Researcher: The target is a DUF4283 domain-containing protein from Triticinae, possibly just one domain of it: MKWSAVGKAFSPRPFNKTVLEKTMQRAWGLHHEARFRDMGDNIFAVHFGSEGDWRHAMSNGPWQFDFNVLVLKEYDSNVRPSEMIFDKVDVWVRVTDLPPGKRTESFGRALGNWLGEVIKVDVDKDGMARGNQLRVRARISIFEPLVRVFFLKATQEENNRT

The starting minibinder is: SSKAYEIIAKILEEAAGASEKEILKTIRKYVKKYEKSFGKEDVLAIIVLLGNIIKTLKDKDVIKDIKKIAKKLAKKFPKSKDVQNQLKKVLKL

The two are predicted to dock like this:
């Protein structure tokens, strides 16, 4: 199914589907209504109304619901819900006060590898940061203490950039 | 507190891509500068980072010295199971 994702809300209690829908449509800033399906165990499938909405939700986490981590993954119809693994979250790490010569993809990758898996480094086509800071997209385990340091900071920064 | 974020950012900024001895020097610099202000969550995050750094290193003396830093940090919270468990993971590297 096109423009789909699966997610898990790490709330200590079951989510209410209507509340999840309203909250995440607002948090994601969707232009088209998304449809949610409850899959049990705080796991849901979501079907976005446009490719733009889907790409935004998949690329611009971290997300939260009910003050807890919400993990999104690409939908894979070949995986049973009981076998789905939601153990990592992608975060933007922002590095400031770098000399211009270090605002590069290779430096960002070296830096990000100490945090987790590097997904990408935010550089232009010349390989340079688009401003006074270098942003690294890193995939970090939600079960490691390191995520607590970056998750709230990264969420606040993304929310403040609208 | 957010002291761990600040220290991790400075270590990343100054030490990524540097020689192993310069990485150690940078770690020592920023841990010493902020260690009096560390809470438990700060120590946990820094010990995790030190472990991740060790995985990229080959110099046995640098690795040994980074492990010493992790041990010193963990001593601040000797009754914390989380801190002691994280230290054990790092010492196995």
């Amino acid at each position: 199914m096109k423009w789909s994702a699966v997610g898990k809300a790490f709330s200590p209690r079951p989510f209410n589907k209507t509340v999840l829908e309203k909250t995440m449509q607002r948090a994601w800033g969707l232009h088209h209504e998304a449809r949610f399906r409850d899959m049990g165990d705080n796991i849901f499938a979501v079907h976005f109304g446009s490719e733009g909405d889907w790409r935004h939700a998949m690329s611009n986490g971290p997300w939260q619901f009910d003050f807890n981590v919400l993990v999104l993954k690409e939908y894979d119809s070949n995986v049973r819900p009981s076998e789905m693994i939601f153990d990592k979250v992608d975060v933007w790490v922002r590095v400031t006060d770098l000399p211009p010569g270090k605002r590069t993809e290779s430096f960002g990758r070296a830096l990000g590898n100490w945090l987790g898996e590097v997904i990408k480094v935010d550089v232009d086509k010349d390989g340079m940061a688009r401003g006074n800071q270098l942003r690294v997209r890193a995939r970090i385990s939600i079960f490691e203490p390191l995520v607590r340091v970056f998750f709230l900071k990264a969420t606040q920064e993304e929310n403040n950039r609208t | 507190s957010s002291k761990a974020y600040e220290i991790i950012a400075k270590i990343l900024e100054e030490a990524a891509g540097a020689s192993e001895k310069e990485i150690l020097k940078t770690i020592r610099k920023y841990v010493k500068k902020y260690e009096k202000s560390f809470g438990k969550e700060d120590v946990l995050a820094i010990i995790v980072l030190l472990g991740n750094i060790i995985k990229t290193l080959k110099d046995k003396d640098v690795i040994k010295d980074i492990k010493k830093i992790a041990k010193k940090l963990a001593k601040k919270f000797p009754k914390s199971k989380d801190v002691q468990n994280q230290l054990k993971k790092v010492l196995k590297l």

Modeller: Every structure and binding outcome here is computed, not measured.

Researcher: The first candidate is L12A+I23L. Binder L12, in helix 1, packs against target L111, W114 and L115, and I23, in helix 2, against W114. Is it a predicted upgrade?

Modeller: No, a predicted downgrade, with no reliable placement on the target. Alanine probably leaves that hydrophobic patch underfilled, though I23L could also contribute.

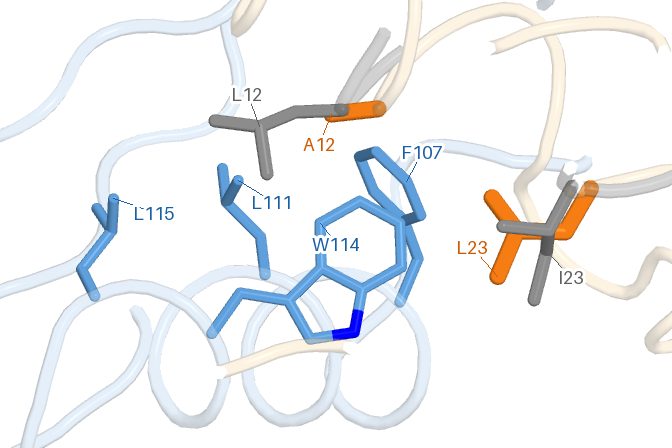
L12A+I23L near target L111, W114 and L115, with old side chains gray, new ones orange and target residues blue. Each close-up shows one of several predicted models, with close polar atoms joined by dashes; the description keeps to bonds found in a majority of the models.

Researcher: Back on the starting design, take A4M+Y5F+A15E+A16Q. A4 touches target V149, Y5 touches V149, F150 and K153, A15 meets W114, and loop residue A16 meets F107 and L111. How would you categorise the predicted effect?

Modeller: Strongly affinity-reducing, and the predicted binding mode is uncertain. Polar side chains at 15 and 16 may suit their greasy surroundings poorly.

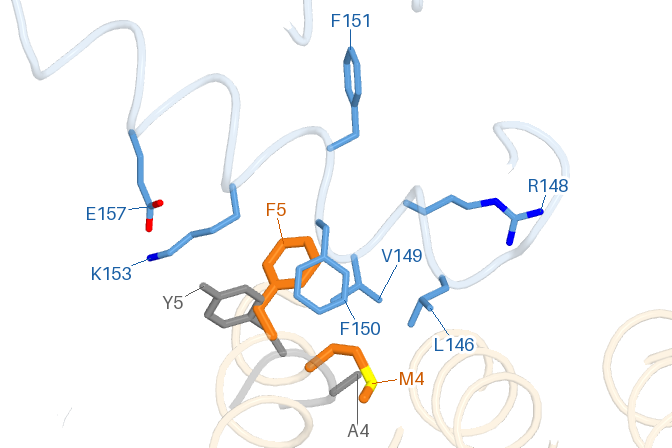
Y5F and A4M, overlaid on the earlier pose, near target V149, F150 and K153.

Researcher: Does L12I+E13I+I23F+L44Q improve predicted affinity? Besides L12 and I23, it replaces E13, which touches target V95 and L98 and hydrogen-bonds to T96's backbone, and L44, in helix 3, which rests on P145.

Modeller: No, far poorer predicted affinity. With no trustworthy complex, I can't single out a cause.

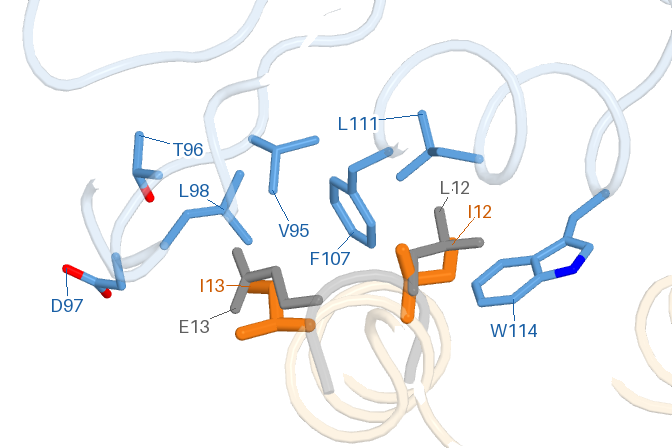
E13I and L12I near target V95, T96, L98 and W114.

Researcher: Y5F+I53T changes the tyrosine beside target F150 and a helix 3 residue against W114. Is it a weaker binder in the predictions?

Modeller: Yes, predicted much weaker, without a settled pose. Losing either the tyrosine's hydroxyl or the isoleucine's hydrophobic bulk might be responsible.

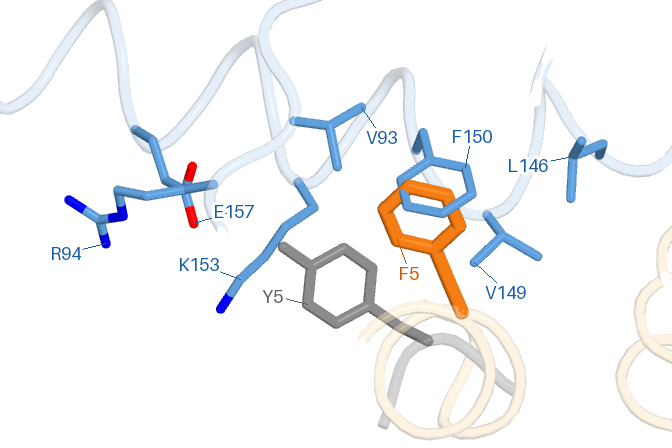
Y5F, overlaid on the earlier pose, near target V149, F150 and K153.

Researcher: E13K+A16V alters the residues facing target V95, T96 and L98, and F107 and L111. Tighter or looser predicted binding?

Modeller: Predicted tighter, so this becomes the running best. K13 keeps the glutamate's contacts, while V16 adds target A110 and W114. Fuller hydrophobic packing is a plausible reason, though the swaps aren't separated.

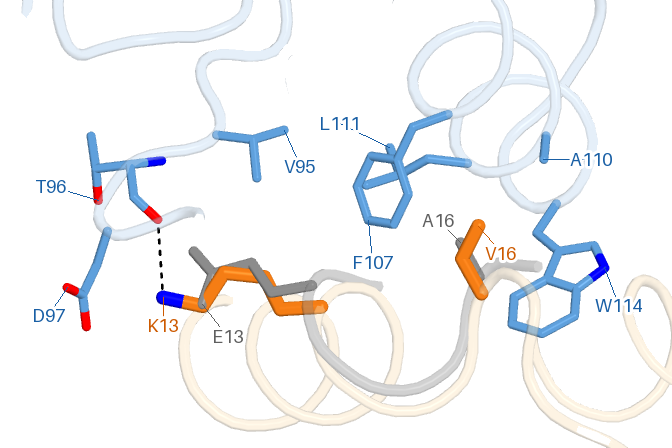
E13K+A16V near target V95, T96, F107, A110 and W114.

Researcher: Now Y5R+I8V+E41R+A45P. Y5 and I8 share target F150, E41 forms a salt bridge with R148, and A45 grazes P145, L146 and V149. An upgrade on the running best?

Modeller: No, more of a predicted sidegrade, and it isn't kept. R5 loses F150 and sits near the like-charged K153, while V8 and R41 make no lasting contact. P45 packs more closely against its three target neighbours, perhaps compensating.

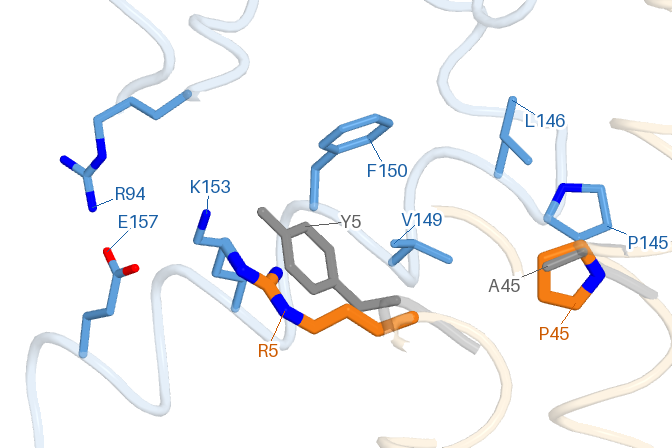
Y5R and A45P near target P145, V149, F150 and K153.

Researcher: Categorise A15L alone, where the alanine lies against target W114.

Modeller: Predicted to be sharply affinity-reducing, with no dependable pose. Leucine is hydrophobic too, so I infer that room is limited there.

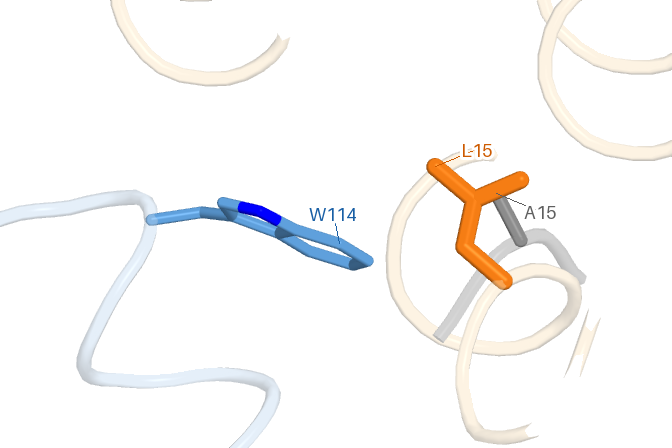
A15L beside target W114.

Researcher: Y5F+L49A+T56I+Q86F again changes the tyrosine on target F150. L49 packs against W114, T56 hydrogen-bonds to it, and Q86, in helix 5, brushes P145. Does modelled affinity beat the running best?

Modeller: No, modelled affinity is far poorer, and the placement is unclear. Isoleucine cannot make T56's hydrogen bond, and alanine offers W114 less surface. Y5F recurs in poor candidates, but never alone.

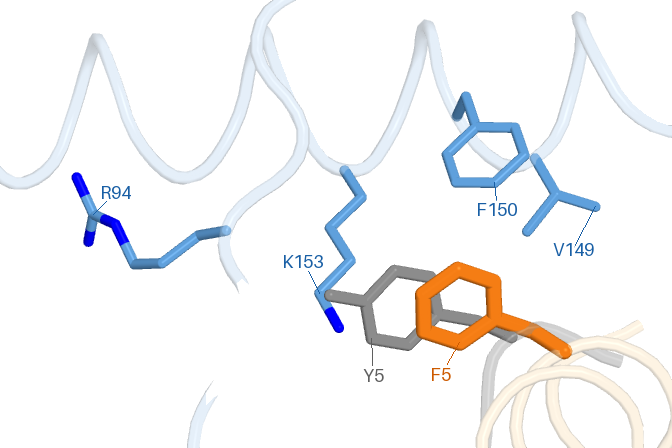
Y5F near target V149, F150 and K153.

Researcher: In S80D+Q86W, loop residue S80 has no stable target contact, and Q86 only skims P145. Is binding expected to weaken?

Modeller: No, it's predicted stronger, giving a new running best. W86 lies against target E144 and P145, while D80 still has no consistent partner. The broad ring may add useful surface, but an indirect effect of D80 remains possible.

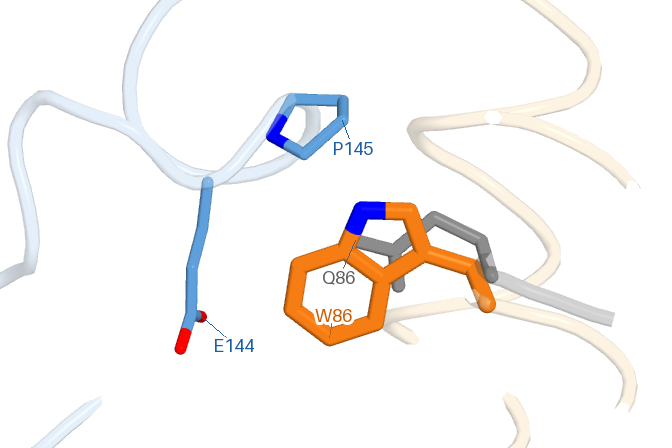
Q86W beside target E144 and P145.

Researcher: Next, K13E+V16E. K13 contacts target V95 and T96's backbone, and V16 sits among F107, A110, L111 and W114. Tighter or looser?

Modeller: Predicted much looser. E16 forms a salt bridge with target K102, but of its old partners keeps only F107, which E13 now touches instead of V95 and T96. Binder Y5 gains a hydrogen bond to R94's backbone, while L12 loses L115, N52 its packing on W114, and T56 its hydrogen bond. The starting design accommodates E13, so I suspect the charge at 16.

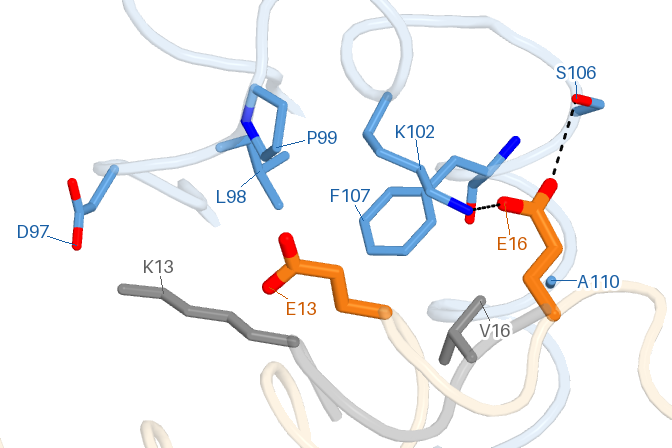
K13E+V16E near target L98, K102 and F107.

Researcher: Is V16L+L49M+N52H+W86F an upgrade? V16 occupies the patch around target F107, L49 and N52 pack against W114, N52 also hydrogen-bonds to its backbone, and W86 covers E144 and P145.

Modeller: No, a large predicted downgrade. L16 and F86 keep the same partners, but M49 leaves W114 and just grazes L146. H52 touches W114 and L115, and hydrogen-bonds to E144 instead. Binder V48 picks up E144 and T56 packs on W114, yet the altered fit at 49 and 52 may cost more.

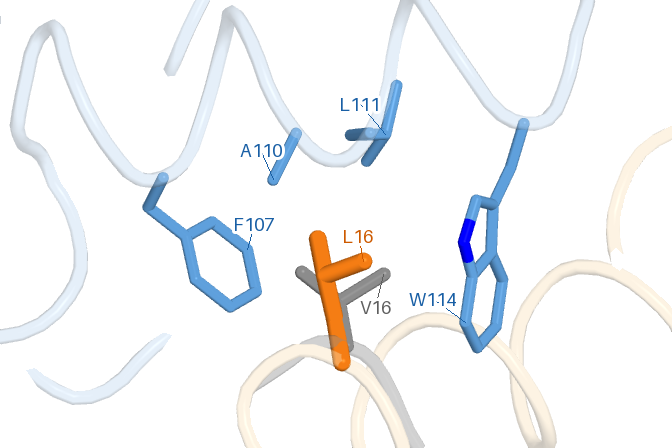
V16L among target F107, A110, L111 and W114.

Researcher: Categorise K13W+L44F+A45V+L49K. K13 meets target V95 and T96, L44 rests on P145, A45 lightly touches P145, L146 and V149, and L49 meets W114.

Modeller: Heavily affinity-reducing in the prediction, with no convincing pose. Three enlarged side chains could crowd the interface, and lysine brings charge to a hydrophobic contact.

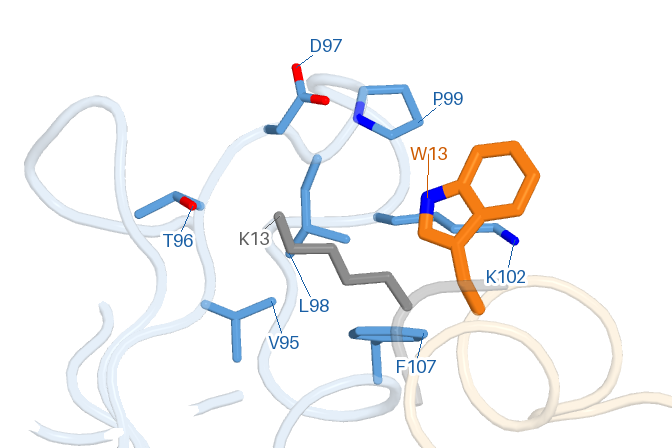
K13W near target V95, T96 and L98.

Researcher: V48, in helix 3, packs against target P145 and L146. Does V48A alone give better predicted affinity than the running best?

Modeller: Yes, better predicted affinity, and it's carried forward. A48 keeps both partners, and binder K13 regains target L98. The smaller side chain may let the binder settle more comfortably.

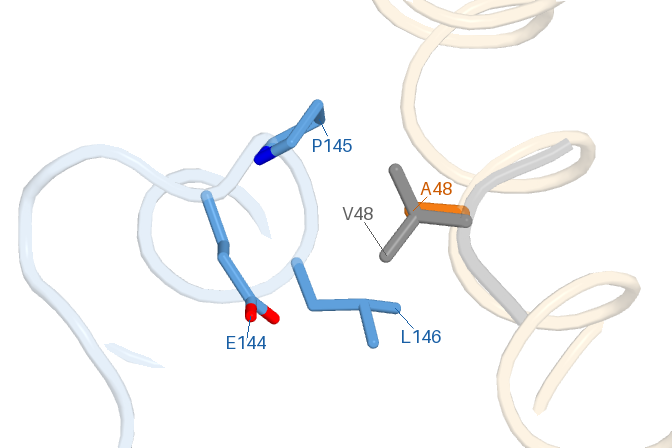
V48A beside target P145 and L146.

Researcher: Y5L+A15E replaces the ring against target V149, F150 and K153, and the alanine against W114. A weaker binder?

Modeller: Yes, predicted far weaker. L5 retains only V149, and E15 scarcely reaches W114. Binder K13 loses L98 and L49 loses W114. Arginine at 5 also gives up F150 without an overall drop, so I lean toward E15 as the cause, consistent with limited room there.

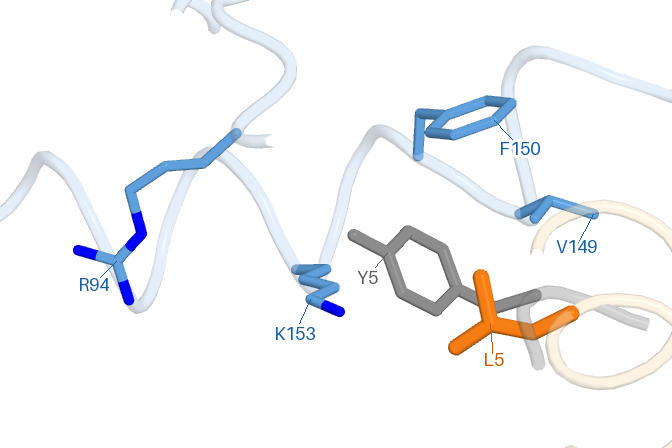
Y5L near target V149, F150 and K153.

Researcher: Consider A4K+A9T+A45S+W86Q. A4 grazes target V149, A9 has no regular contact, A45 skims P145, L146 and V149, and W86 lies on E144 and P145. Tighter or looser?

Modeller: Predicted tighter, so it's kept. K4 packs against target R148 and V149, T9 reaches F150, and S45 stays marginal. Q86 touches P145 and hydrogen-bonds to E144, which also gains a salt bridge from binder K89. Wider packing and polar partners for E144 may both help; evidently tryptophan isn't required at 86.

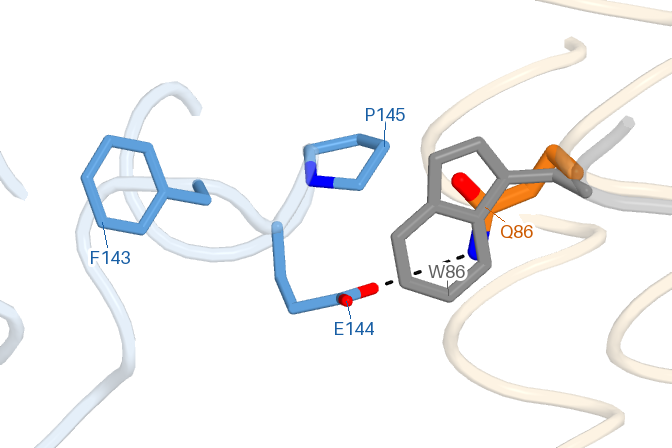
W86Q beside target E144 and P145.

Researcher: Which design is best overall?

Modeller: That one, with a confidently modelled interface and far better predicted binding than the start. It carries A4K+A9T+E13K+A16V+A45S+V48A+S80D, with Q86 restored: SSKKYEIITKILKEAVGASEKEILKTIRKYVKKYEKSFGKEDVLSIIALLGNIIKTLKDKDVIKDIKKIAKKLAKKFPKDKDVQNQLKKVLKL

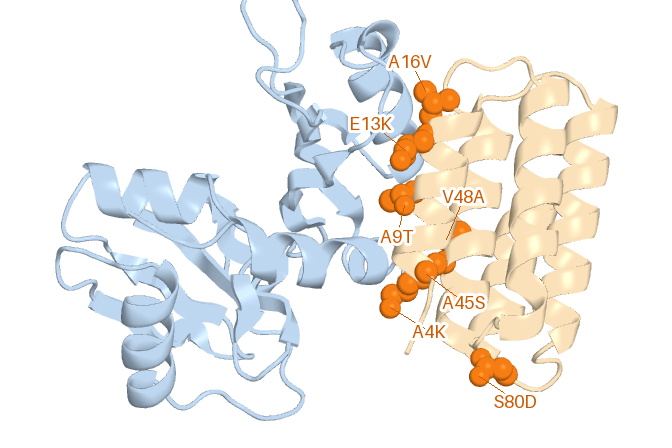
The final complex, with the target pale blue, the binder pale orange and side chains differing from the start as orange spheres.

Researcher: What does this target want from a binder?

Modeller: The predictions favor a close hydrophobic fit around target W114, from binder L12, A15, V16, I23, L49 and I53, with hydrogen bonds from N52 and T56. K13 meets target V95 and T96's backbone alongside.

On the target's second patch, from P145 to F150, they favor K4, Y5, I8 and T9 from helix 1, with L44 and a small residue at 48. At the rim, binder E41 pairs with target R148, and Q86 and K89 with E144.

They argue against bulk at 15, glutamate at 15 or 16, and disturbing the residues around W114. Only A15L and V48A are tested alone, and both favor alanine; the other preferences are inferred from grouped swaps and modelled contacts.